Designing an antibody against an Escherichia coli colanic acid protein

The starting design is an antibody Fv that sits across a helix and the neighboring strands of its target, an Escherichia coli protein involved in colanic acid production.

Target sequence: MSNLDSGQLRPAGTVSATGASNLSDLEDKLAEKAREQGAKGYVINSAGGNDQMFGTATIYQITPPT

Starting design: VH: QVQLQESGPGLVKPSETLSLTCTVSGGSISSGTDYWGWIRQPPGKGLEWIGSISYRGSTEYNPSLKSRVTISVDTSKNQFSLKMNSMTAADTAVYYCARDPVESDDRGIAFFPDAFDYWGQGTLVTVSS VL: QSALTQPPSVSGAPGQRVAISCTGSSANIGAGDYVHWYQQLPRTAPKLLIYGNSNRPSGVPDRFSGSQSGTSASLVITGLQPEDEADYFCQSYDDSLNALVFGTGTKVTVL

Co-folded model of the target and the binder:
Amino acid sequence: MSNLDSGQLRPAGTVSATGASNLSDLEDKLAEKAREQGAKGYVINSAGGNDQMFGTATIYQITPPT
Amino acid sequence: QVQLQESGPGLVKPSETLSLTCTVSGGSISSGTDYWGWIRQPPGKGLEWIGSISYRGSTEYNPSLKSRVTISVDTSKNQFSLKMNSMTAADTAVYYCARDPVESDDRGIAFFPDAFDYWGQGTLVTVSS
Amino acid sequence: QSALTQPPSVSGAPGQRVAISCTGSSANIGAGDYVHWYQQLPRTAPKLLIYGNSNRPSGVPDRFSGSQSGTSASLVITGLQPEDEADYFCQSYDDSLNALVFGTGTKVTVL
């Protein structure tokens, strides 16, 4: 994937999720929470646990062009 | 290659409910964080986004249509569907299903571009008595 | 609602350059929402041509380019070919409408 204009993205908070059955399920939960908050993107920060995984992601917003 | 195909009736009576299904092939709707959308185009006119759904069932709707639209997903059939109540002549259009993918950049940021990279062929729905 | 406005038509001879404007507002392009472009050949589905203001998907010729400035975006076709005769739509997200919005569409005619 080429560099989408990522210089416009700024960190805009954190989301968390719990109760995920595996790592893929955790990412899906975090992505859904990010999208629900109107985020334009996310990066997973942490993931832990085994059968009930938990984690966090930083959400990103686009800064208006100046 | 992901491919999408719309199916459903081409003729709907006024006040009745439209029901369309999109069948996805060449990929799984449950393998990722993509959204799956419905877009319509009245003959000779522009495009209107109706709504989108994730495989987990999370929905986003065009607020102008939300009161009469329901989008659903059936992962076991690799399909998603559109119901639109109270159809009128103004709803006559070609209806498309399409994929809204998540993209990643070199920094590992996942983006929701809100763009549609694969489209079905479209199905004409005529509302007529 | 025409949150994104495009000229109804543009034309050019083969080999020439044409530009299609997409005029938005502070609620969409001016808010930093990405602009995408679609090509729609006669009686076919739209095809993603440009995404994220300026990126070309695999298989799209480099004679197509996109840009964004202020509240507007532009699609440029250089080296115009007869097969480029189609309708072109821009698309973005509008923060005030809380919806994905498409431009009014531009018919490109190759003379």

Every structure and binding outcome here comes from computation rather than experiment. Numbering runs sequentially along each chain, with antibody residues marked heavy or light.

Heavy CDR-H2 meets target D25, D28 and E32 on the helix, while heavy E60, D100 and D114 form salt bridges with target R35. In CDR-H3, heavy I109, A110, F111 and F112 lie along the strands, pairing backbones with target K40 and Y42. The light chain touches target M1, L4, K40 and I62. Each trial alters the template, meaning the best design so far.

What happens with heavy S58->R and light N55->Y together? Predicted binding is about the same. In CDR-H2, the arginine trades serine's hydrogen bond to target E32 for packing against E32 and E36, and brings its charge near target R35. In CDR-L2, the tyrosine turns a glancing contact into packing on target N3, L4 and D5, with a hydrogen bond to the D5 backbone. Gains and costs may cancel, and neither substitution is kept.

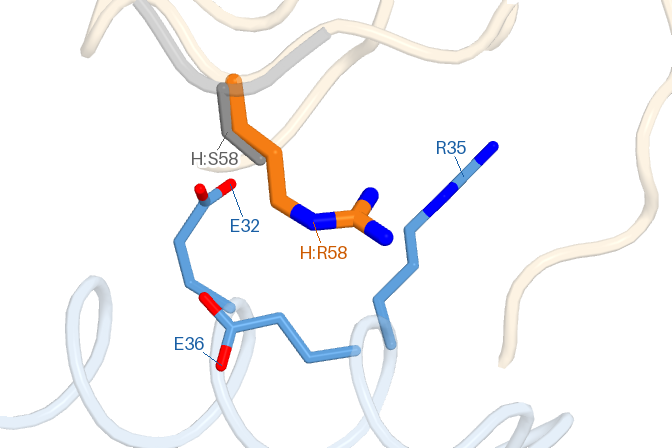
Heavy S58->R near target E32, R35 and E36, with the old side chain gray, the new one orange and target residues blue. Only one of the repeated predictions is pictured each time, with dashes for its possible hydrogen bonds; some don't hold up in repeat predictions, and the text doesn't count them.

How do heavy Y35->F and heavy I109->P fare? The pair is expected to reduce affinity. Heavy position 35, in CDR-H1, still packs on target R35 without its hydroxyl. The proline keeps target V43 but loses Y60, and nearby heavy R107 gives up its hydrogen bond to the target S6 backbone. A short, rigid proline may suit this loop poorly, though the two substitutions are not tested separately.

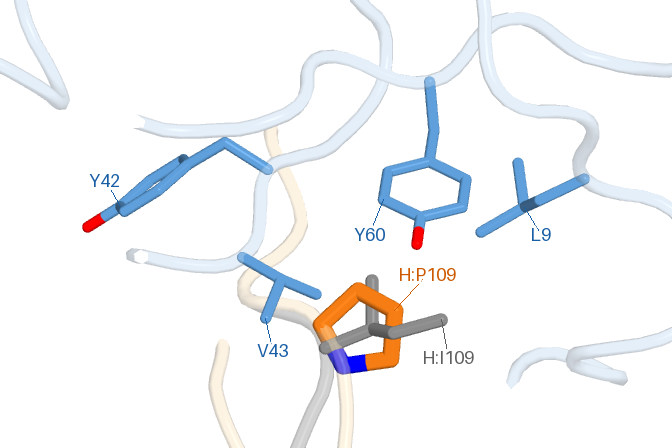
Heavy I109->P beside target L9, Y42, V43 and Y60.

What if heavy S58->R is paired with light G32->R? Predicted affinity holds roughly level. Heavy R58 again loses the hydrogen bond to target E32, this time forming a salt bridge with E36 while still close to the like charge of R35. In CDR-L1, light R32 packs on target I62 and P65, which glycine only grazed. The added contacts bring no evident net benefit, and the template stays.

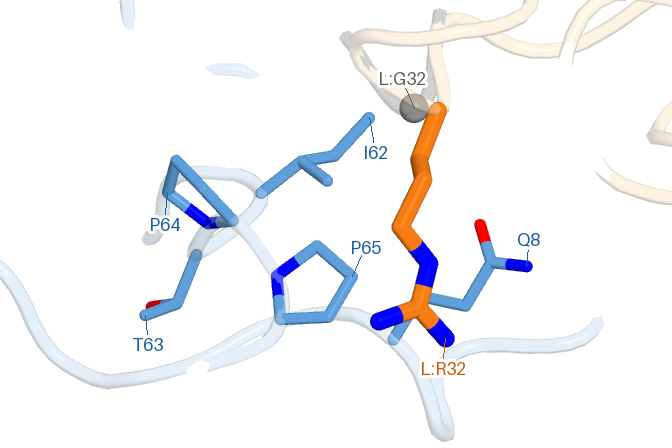
Light G32->R with target Q8, I62, T63, P64 and P65.

What does light Y51->H, in the framework, do? It leaves predicted binding essentially unchanged. Tyrosine packs on target M1 and L4, whereas the smaller histidine reaches only L4. This suggests that its contact with M1 contributes little.

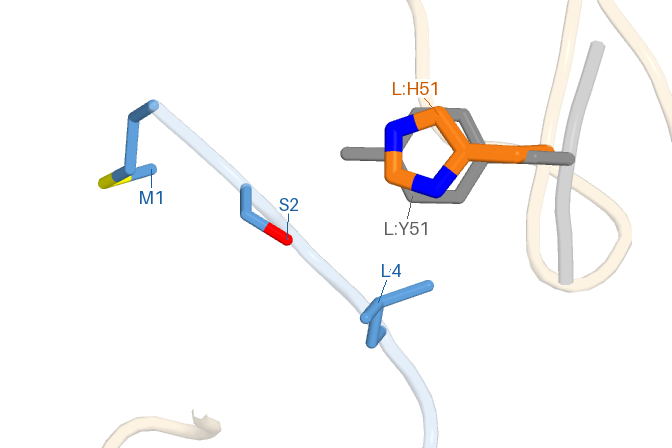
Light Y51->H near target M1, S2 and L4.

How about light G32->M with light Y51->R? Little change in affinity is expected. Methionine adds packing on target I62, while arginine, like histidine, keeps L4 and lets go of M1. Both positions appear tolerant of different side chains, and neither substitution carries forward.

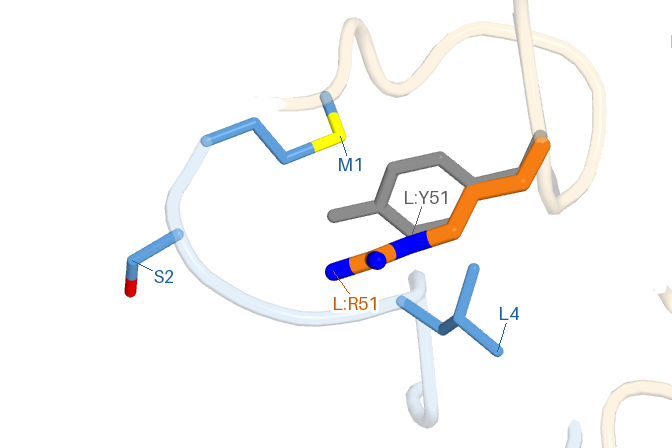
Light Y51->R beside target M1, S2 and L4.

What follows from heavy F111->Y? Predicted binding is neither clearly stronger nor weaker. Phenylalanine packs on target L4 and L9, and tyrosine retains only L4. A hydroxyl has little to offer between leucines, but the aromatic ring seems sufficient here. The template keeps phenylalanine.

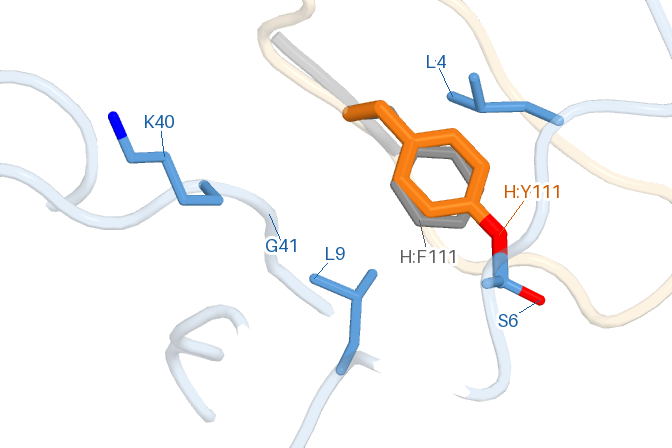
Heavy F111->Y among target L4, S6, L9, K40 and G41.

What is the effect of heavy E103->L with heavy A110->F? These CDR-H3 substitutions are expected to enhance affinity. Leucine packs on target M1 as glutamate did, and phenylalanine preserves alanine's backbone hydrogen bond and packing with target Y42. Since the partners are unchanged, the contacts alone do not explain the gain. Plausibly, leucine suits methionine better than a charged group does, and a ring covers more of Y42 than a methyl. Their shares are unknown, and both enter the template.

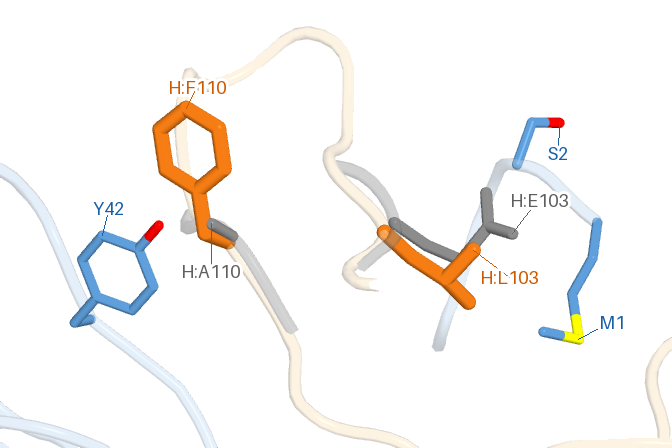
Heavy A110->F and heavy E103->L with target M1, S2 and Y42.

How does heavy I109->F compare? Predicted binding is stronger. In the current template, isoleucine packs only on target V43, while phenylalanine reaches S6, L9, G41, V43 and Y60. The larger ring probably fills a mostly nonpolar patch that isoleucine, like proline earlier, covers only in part. The gain belongs to this single substitution, which is kept.

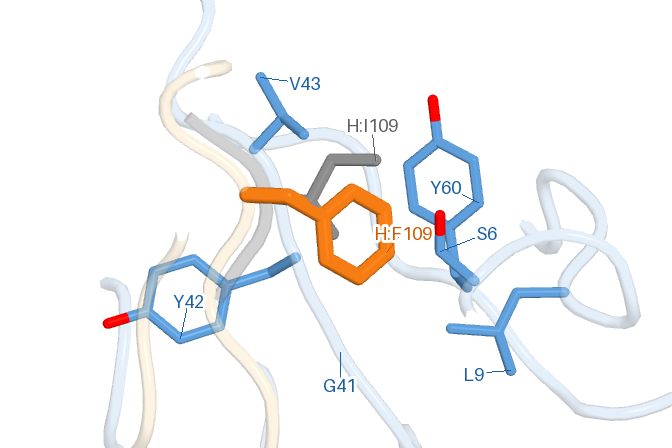
Heavy I109->F amid target S6, L9, G41, Y42, V43 and Y60.

What comes of heavy V102->D and light Y34->H? Together they give weaker predicted binding. In CDR-H3, aspartate packs on and hydrogen bonds to target Y42, which valine scarcely reached. In CDR-L1, histidine makes no lasting contact, losing tyrosine's packing on target L4 and I62 and its hydrogen bond to the D5 backbone. The cost could lie in those losses or in placing a charge beside Y42, and this pairing cannot tell which.

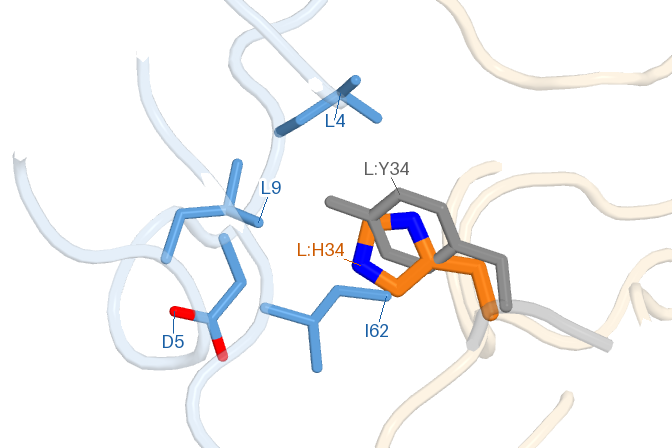
Light Y34->H near target L4, D5, L9 and I62.

What about heavy F112->R? Predicted binding is far weaker. Phenylalanine lies between helix and strand, against target A34, R35, A39, K40 and Y42. Arginine keeps the backbone pairing with K40 and adds a hydrogen bond to the A39 backbone, but no longer packs on A34 or Y42. It also places a positive charge beside target R35 and K40. Repulsion and lost nonpolar packing probably both contribute.

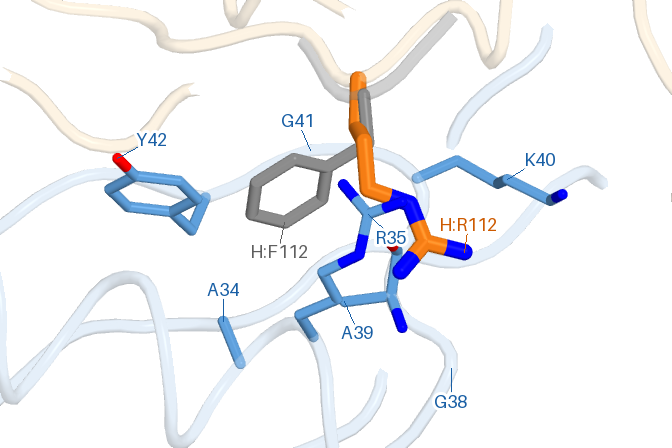
Heavy F112->R with target A34, R35, G38, A39, K40, G41 and Y42.

Where does heavy D100->Y lead? This CDR-H3 substitution is expected to reduce affinity. Tyrosine packs on target R35 and hydrogen bonds to it, but aspartate's salt bridge is gone. A neutral group seems a poor replacement for charge pairing here, so aspartate stays.

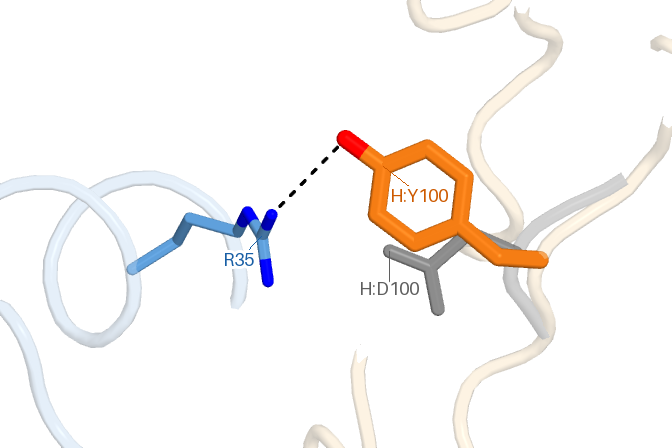
Heavy D100->Y beside target R35.

How does the design respond to heavy Y35->D with heavy L103->Y? Predicted affinity falls. Heavy D35 gains a salt bridge with target R35, but heavy E60 loses its own, so one partner effectively replaces another. Heavy Y103 only brushes target L4, whereas leucine packs on both M1 and L4. Crowded negative charges or lost packing could each be responsible, and the template is unchanged.

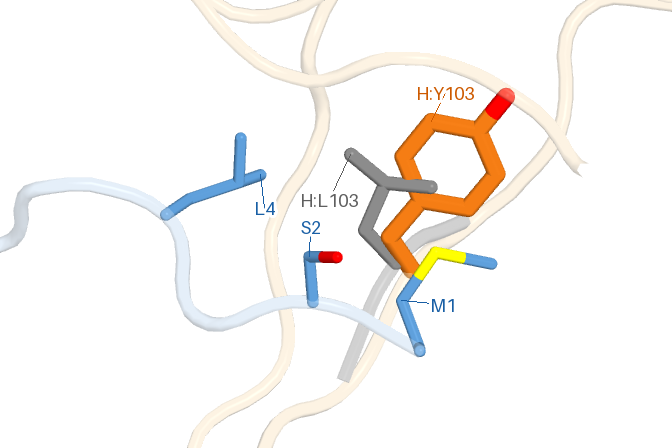
Heavy L103->Y near target M1, S2 and L4.

What do heavy F111->L and heavy F112->V do together? They are expected to reduce affinity. Leucine retains target L4 but loses S6 and L9. Valine keeps the backbone pairing with target K40 and packs on R35, K40 and Y42, but falls short of A34 and A39. Elsewhere, heavy E60 loses its salt bridge with R35. Both replacements are nonpolar, which suggests that size and shape matter too, although the loss cannot be assigned to either one.

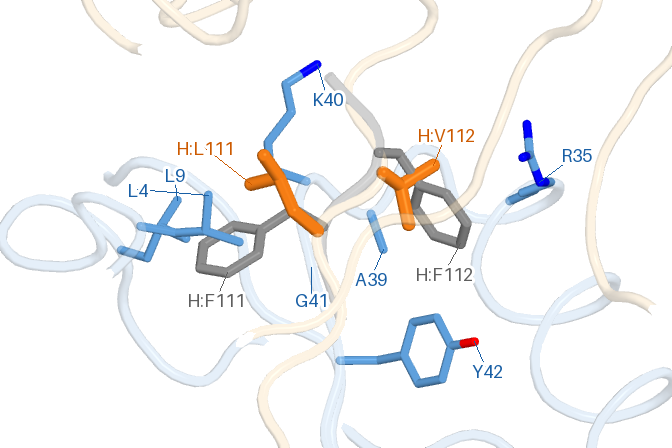
Heavy F112->V and heavy F111->L among target L4, L9, R35, A39, K40, G41 and Y42.

What does light Y34->D do alone? Predicted binding stays about level. Aspartate barely reaches target L4, giving up tyrosine's packing on L4 and I62 and its hydrogen bond to the D5 backbone, while heavy D114 gains a salt bridge with target K40. The tyrosine thus looks dispensable, which cautions against blaming its removal for the earlier loss with heavy V102->D. The template keeps light Y34.

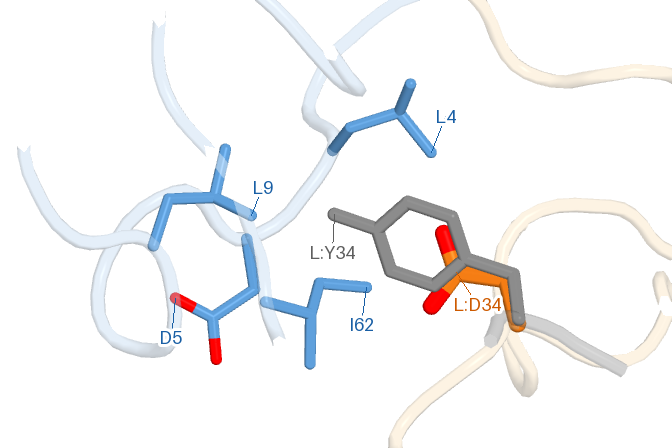
Light Y34->D with target L4, D5, L9 and I62.

And light Y34->D together with light N55->Y? This combination is expected to enhance affinity. Light D34 gives up tyrosine's contacts but now packs on target S2 and N3, hydrogen bonding to S2 and the N3 backbone. Light Y55 packs on target S2 and L4, where asparagine made only faint contact with N3 and L4. Heavy F111 also gains target N3 and D5, while the heavy chain releases M1. The target's N-terminal loop appears to settle into a new position. Adding the tyrosine makes the difference over aspartate alone, yet it brought no net gain alongside heavy S58->R, so the two may cooperate. Both are kept.

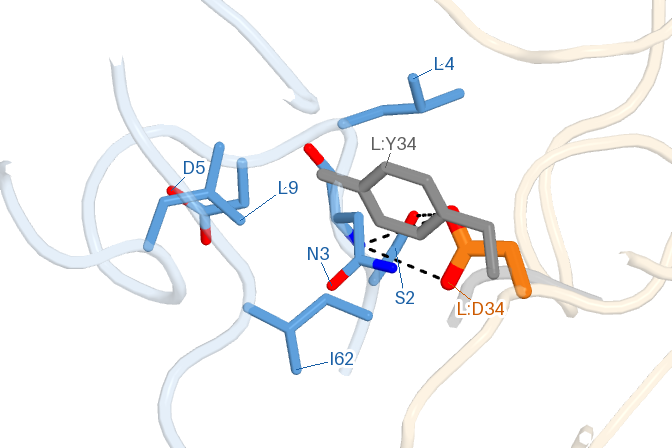
Light Y34->D beside target S2, N3, L4, D5, L9 and I62.

The best design overall carries heavy E103->L, I109->F and A110->F with light Y34->D and N55->Y. Its predicted binding is far stronger than the starting design's, and its interface is modelled with confidence.

Final design: VH: QVQLQESGPGLVKPSETLSLTCTVSGGSISSGTDYWGWIRQPPGKGLEWIGSISYRGSTEYNPSLKSRVTISVDTSKNQFSLKMNSMTAADTAVYYCARDPVLSDDRGFFFFPDAFDYWGQGTLVTVSS VL: QSALTQPPSVSGAPGQRVAISCTGSSANIGAGDDVHWYQQLPRTAPKLLIYGNSYRPSGVPDRFSGSQSGTSASLVITGLQPEDEADYFCQSYDDSLNALVFGTGTKVTVL

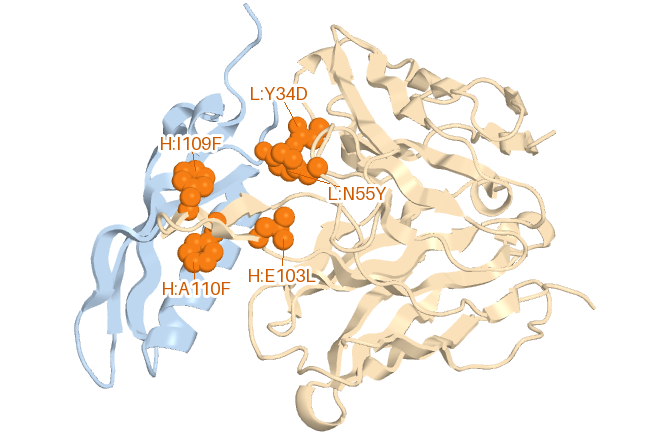
The whole final complex, with the target pale blue, the antibody pale orange and side chains that differ from the start as orange spheres.

For this target, the predictions favor an aromatic run at heavy positions 109 to 112 that preserves backbone pairing with target K40 and Y42. The clearest cases are phenylalanine at heavy 109, over target L9, V43 and Y60, and at heavy 112, between helix and strand. Heavy F110 covers target Y42, and heavy 111 accepts phenylalanine or tyrosine against target L4.

Around that core, they favor keeping a negative charge at heavy 100, facing target R35 alongside heavy E60 and D114. Heavy Y55 and R56 hold the acidic face of the helix throughout the design's development, though their importance is untested. The target's N-terminal loop appears to suit nonpolar heavy L103 and the pairing of a small hydrogen-bonding side chain at light 34 with an aromatic one at light 55.

The predictions argue most strongly against a positive charge at heavy 112, and also against trading the salt bridge at heavy 100 for neutral contacts. Shrinking the core side chains looks unfavorable too, though that evidence comes from paired substitutions. Added bulk at heavy 58 or light 32 brings no predicted gain in the combinations tried.